Shaping a nanobody to the strand surface of an acyl-CoA thioesterase

Exposed strands pose a mixed chemical problem for a binder. Their backbone needs hydrogen-bond partners, their hydrophobic side chains need cover, and any charges nearby must be paired or left in water. The site studied here, on an acyl-CoA thioesterase from Betaproteobacteria, combined these demands, with leucine and isoleucine lying among acidic and basic residues. All structures were modeled, and their implications for binding are estimates that no experiment has tested.

Target sequence: MSTPKLKHIYELMITFGDCDPAGIVFYPNFYRFIDRTFHDWLRVWGSHDALASRVDGLALGLIDSGAQFHHVVRDGDKLRIELYTTDWRNKTFKLEYRAFIEETLCLTAFEVRGLFQLFNGQVKAAEISALKKLIDP

Starting nanobody sequence: EVKLVESGGGLVQPGGSLRLSCAASGSNPFLVLMGWYRQTPGKQRDLVADIFSYGRTNYGDSVKGRFTISRDNTKNTVYLQMNSLKPEDTAVYYCYGRSSSGRKYWGQGTQVTVSS

Residues are numbered sequentially along each chain, not by an antibody scheme. Every change was made in the nanobody, and each round was built on and compared with the best design so far.

In round 1, Y54L in CDR2 reduced predicted binding. The tyrosine had packed against target V44 and hydrogen-bonded to target H8. Leucine kept the packing but has no polar group, so the lost hydrogen bond was the likely cost in this setting.

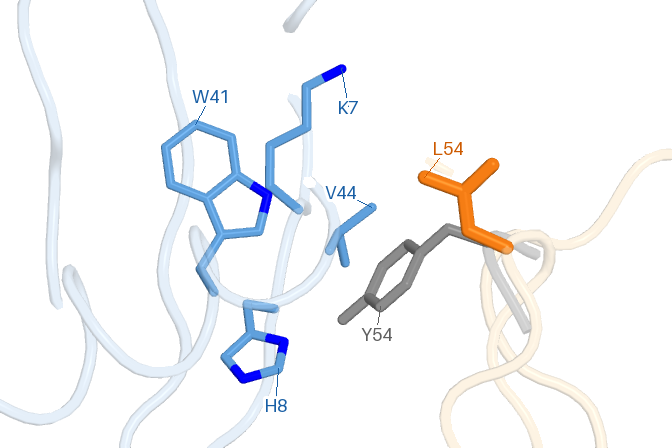
Y54L near target H8 and V44, with the old side chain gray, the new one orange and target residues blue. The close-ups each come from a single predicted structure, whose polar contacts are dashed; the description keeps to bonds found in a majority of the models.

Round 2 tried R56I+S99D, and predicted affinity fell sharply. R56 in CDR2 had formed a salt bridge with target D40 and a hydrogen bond to its backbone, which an isoleucine side chain cannot do. S99 in CDR3 had only grazed target L6. The variant could not be placed reliably, and neither change could be singled out.

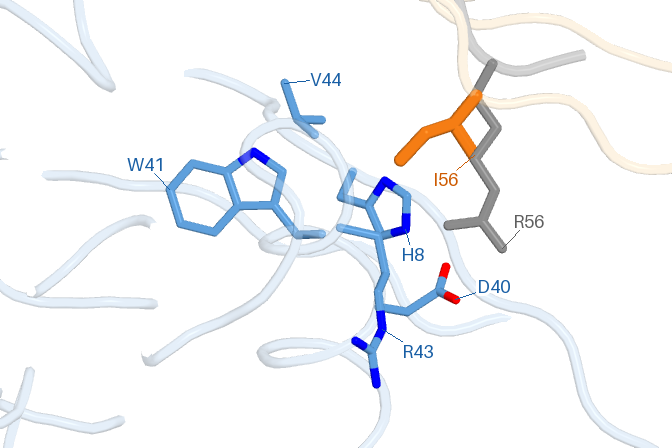
R56I beside target H8, D40 and V44.

R98I+S100Y, both in CDR3, made the nanobody much less likely to bind in round 3, by the model. Binder R98 had lain against target L6 and I9 and paired with E82, despite the nearby positive R80. Binder S100 had shared a backbone hydrogen bond with L6. Lost charge pairing or added bulk might have been responsible, but no dependable pose emerged to tell them apart.

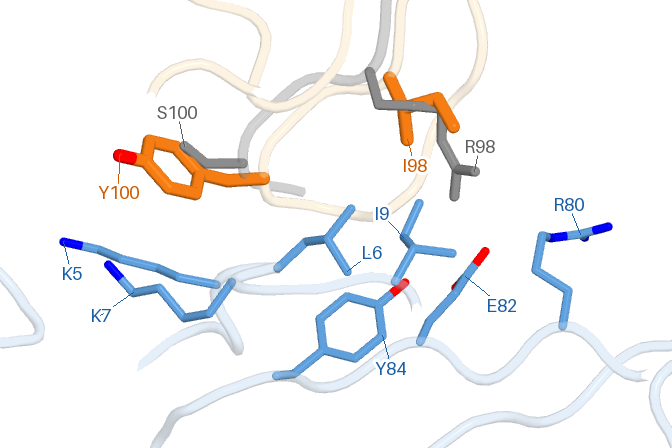
R98I+S100Y among target L6, I9, R80 and E82.

In round 4, L33K+R98P was predicted to destabilize the complex. Position 33 in CDR1 just brushed target I9 with either residue. Proline still packed on target L6 but gave up the contacts with I9 and E82. Leaving that glutamate without a polar partner may have mattered, although the lysine could also have contributed.

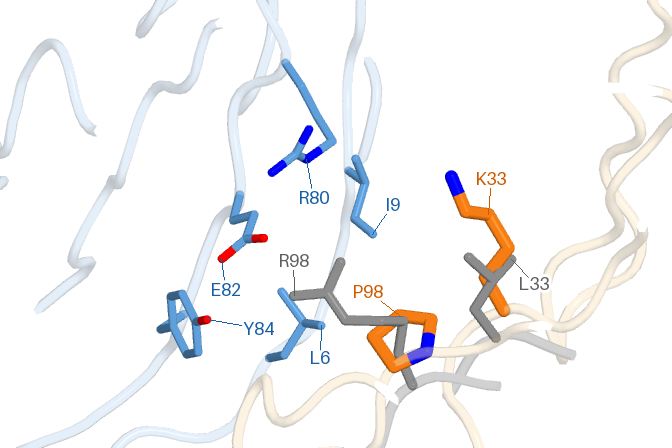
L33K+R98P near target L6, I9 and E82.

Predicted binding was greatly reduced by L33T+Y54N in round 5. These smaller, polar residues replaced a leucine at the fringe of target I9 and the ring that reached target H8 and V44. The binding geometry became too uncertain to reveal what they did instead.

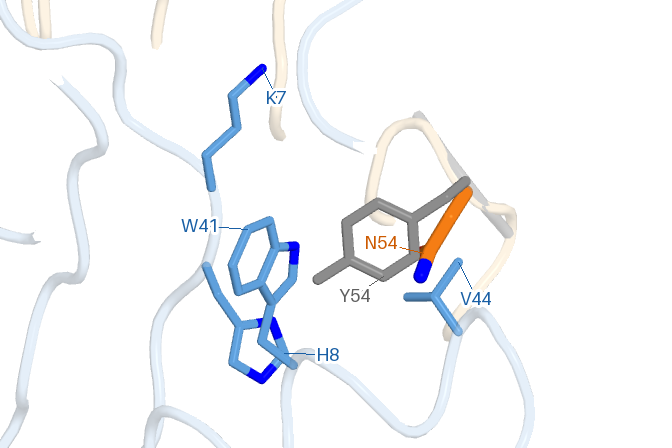
Y54N near target H8 and V44, with the variant laid onto the earlier design's pose.

Round 6 introduced V32I+Y54W, and predicted affinity dropped steeply. V32 in CDR1 had rested on target L6, and Y54 had offered its hydroxyl to target H8. Both side chains grew and the hydroxyl was removed, but without a trustworthy pose their effects could not be separated.

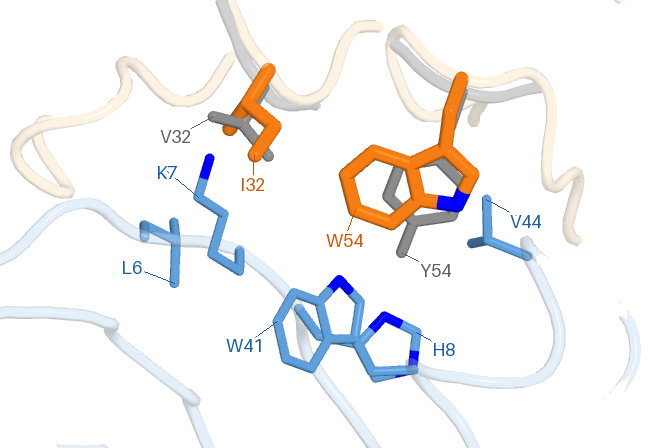
V32I+Y54W beside target L6, H8 and V44.

With S101V in round 7, the nanobody was less likely to bind, by the model. This CDR3 serine had lightly touched target P4 and Y84, and valine did the same while also grazing T3. Such marginal contacts did not explain the result.

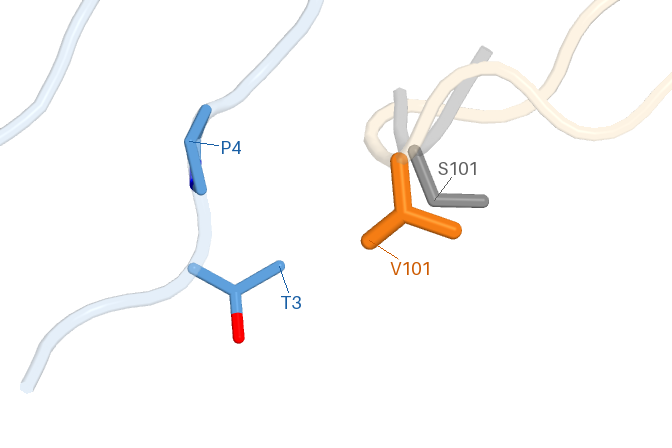
S101V beside target T3 and P4.

In round 8, V32I+N58R improved predicted binding. Isoleucine kept the packing on target L6 and extended it to K7. In CDR2, where asparagine had lacked a steady partner, the longer, positive arginine formed a salt bridge with target E11. Either could have helped, and both were carried forward.

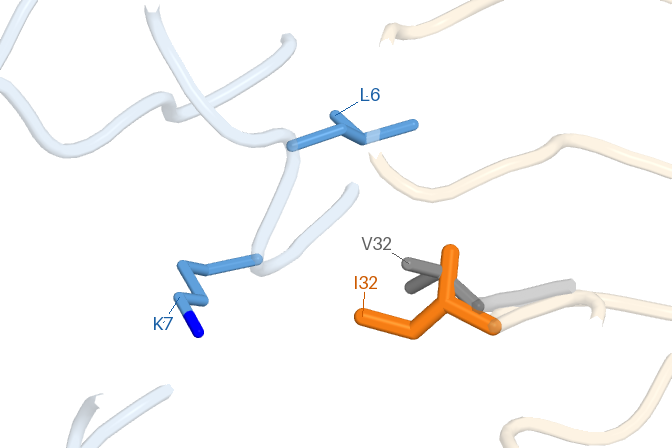
V32I next to target L6 and K7.

S100E, in round 9, was predicted to stabilize the complex. Glutamate preserved the serine's backbone hydrogen bond with target L6 and added a salt bridge to target K7. An acid beside this lysine-bearing strand plausibly accounted for the gain, and the variant became the best design so far.

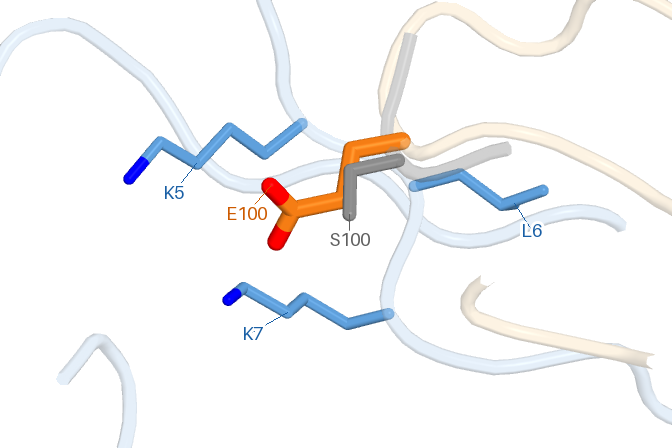
S100E alongside target K5, L6 and K7.

Round 10 tested I32W, which greatly reduced predicted binding. Isoleucine had packed on target L6, whereas the tryptophan variant found no reliable placement. This suggested room for a branched aliphatic side chain but not for a large, rigid ring.

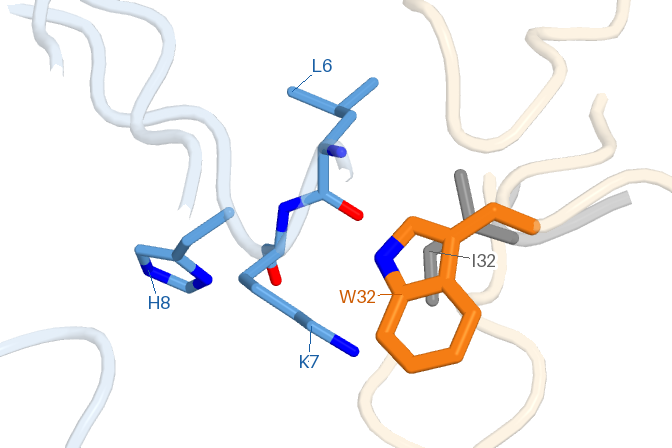
I32W near target L6, K7 and H8.

R56K+R58S left predicted binding essentially unchanged in round 11. Lysine kept the salt bridge to target D40, lost the hydrogen bond to its backbone and packed on H8. Serine gave up the pairing with target E11, while binder E100 gained packing on target K5. The E11 bridge thus seemed dispensable, or was compensated for. Both arginines were retained.

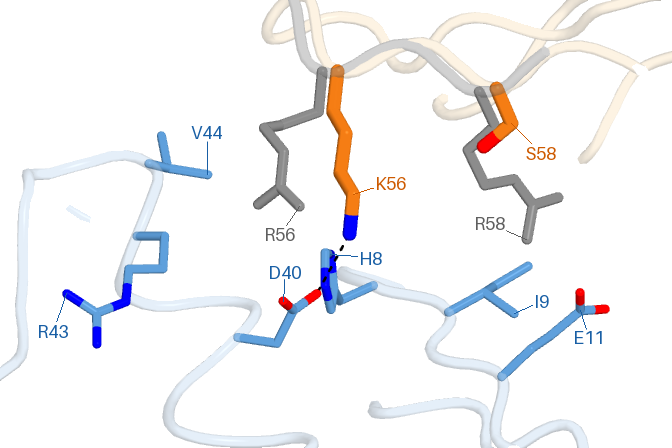
R56K+R58S near target H8, E11 and D40.

In round 12, R56Y+G102L was predicted to destabilize the complex severely. Tyrosine packed on target H8 in place of the bonds to D40. In CDR3, leucine packed on target Y84, which glycine had scarcely reached. Binder F52, R58 and R98 gained contacts, but binder K104 moved away from target R80 and lost its salt bridge to E103. The new contacts apparently did not repay the lost charge pairs or glycine's flexibility.

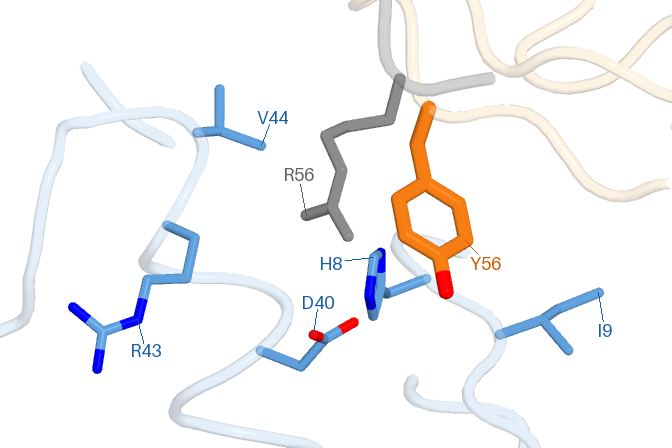
R56Y near target H8 and D40.

Predicted affinity fell a long way with F52W+E100I in round 13. In CDR2, tryptophan spread from the phenylalanine's footprint on target H8 and I9 onto L6 and K7, while binder Y54 lost its hydrogen bond to H8. Isoleucine kept the backbone bond to target L6 and packed on K5, but could not pair with K7. Wider hydrophobic contact seemed a poor trade for these polar interactions.

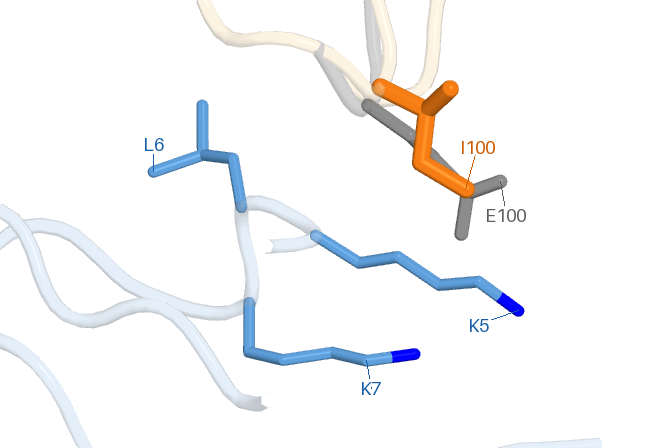
E100I alongside target K5, L6 and K7.

Round 14 combined R56I+E100S and reduced predicted binding. Isoleucine only skimmed target H8, D40 and V44, while serine held the backbone bond to L6 without pairing with K7. The salt bridges at both positions were gone, and the decline agreed with the earlier preference for glutamate at binder position 100.

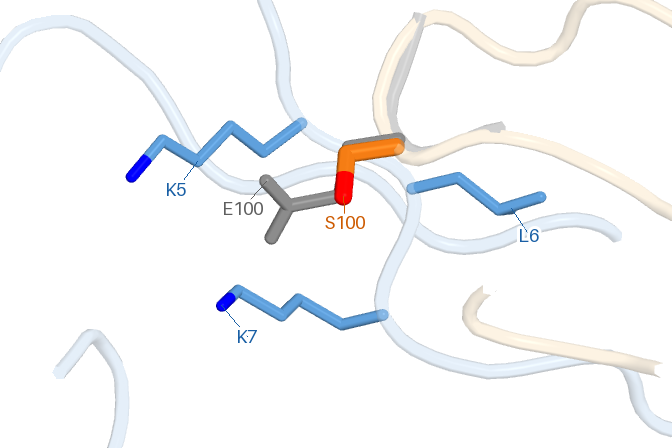
E100S beside target K5, L6 and K7.

By the model, S101M+G102W made the nanobody far less likely to bind in round 15. The small original residues had made only glancing contacts with target P4, L6 and Y84. No credible pose was obtained, perhaps because the larger side chains crowded the site or altered the CDR3 turn.

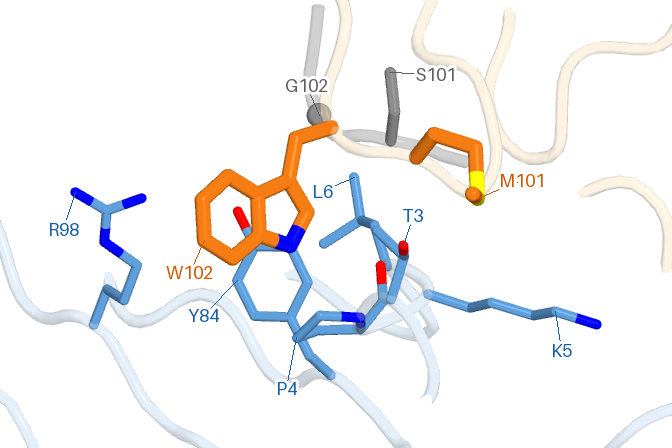
S101M+G102W near target P4, L6 and Y84.

In round 16, Y54W alone sharply lowered predicted affinity. In the best design so far, tyrosine hydrogen-bonded to target H8 and the K7 backbone and packed on V44. Tryptophan packed on H8, W41 and V44 but made none of those hydrogen bonds. A bulkier ring in place of polar contacts appeared unsuitable here.

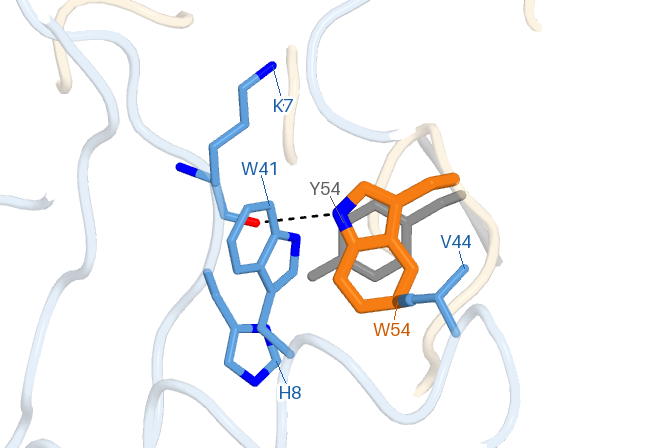
Y54W among target K7, H8, W41 and V44.

Round 17 brought Y54D+R98Q, and predicted affinity rose, so both changes were kept. Aspartate gave up the tyrosine's contacts and had no steady partner. Glutamine stayed on target L6 and hydrogen-bonded to both R80 and E82, whereas arginine had paired with E82 but placed like charge beside R80. Binder R56 left target D40 for the K7 backbone, binder F52 gained packing on K7, and framework Q44 hydrogen-bonded to target E102. Binder E100 lost its salt bridge to K7. Relief of repulsion and a rearranged CDR2 were plausible explanations, but neither change was tested alone.

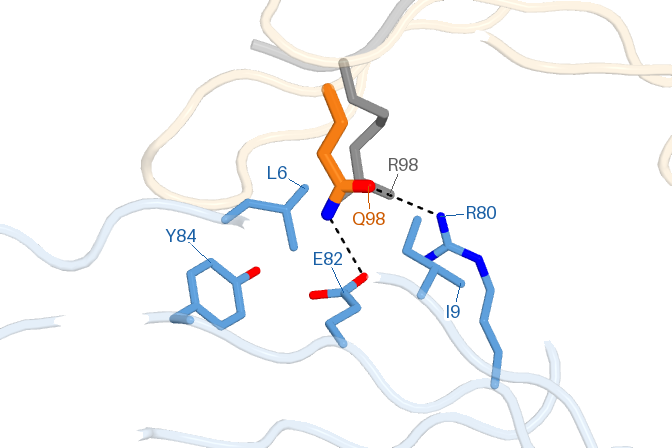
R98Q near target L6, R80 and E82.

This variant, V32I+Y54D+N58R+R98Q+S100E relative to the start, was the best overall, with greatly improved predicted binding and a confidently modeled interface.

Final nanobody sequence: EVKLVESGGGLVQPGGSLRLSCAASGSNPFLILMGWYRQTPGKQRDLVADIFSDGRTRYGDSVKGRFTISRDNTKNTVYLQMNSLKPEDTAVYYCYGQSESGRKYWGQGTQVTVSS

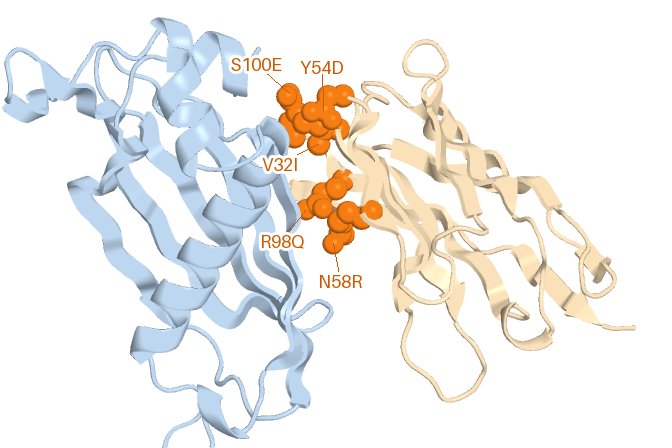
The final complex, with the target pale blue, the binder pale orange and side chains differing from the start as orange spheres.

The predictions favored a binder that covered the target strand from K5 to I9 with moderately sized hydrophobic side chains, I32 and F52, and hydrogen-bonded to the L6 backbone through position 100. Glutamate was preferred there, although it ended up packing on target K5 without its K7 salt bridge. Binder position 56 suited a long, positive side chain, with arginine ultimately contacting the target K7 backbone, H8 and V44, the partners once held by Y54. Binder R58 paired with target E11 but appeared less essential.

Beside target R80 and E82, the favored design placed a neutral hydrogen-bonding residue, Q98, supported by binder Y96 on R80 and K104 on E82. Small residues fared best at binder positions 101 and 102. The predictions argued against tryptophan at 32 or 54, and generally against exchanging polar contacts for hydrophobic bulk. Position 54 could relinquish its contacts with a predicted gain only as aspartate accompanied by Q98, so those changes are best regarded as a pair.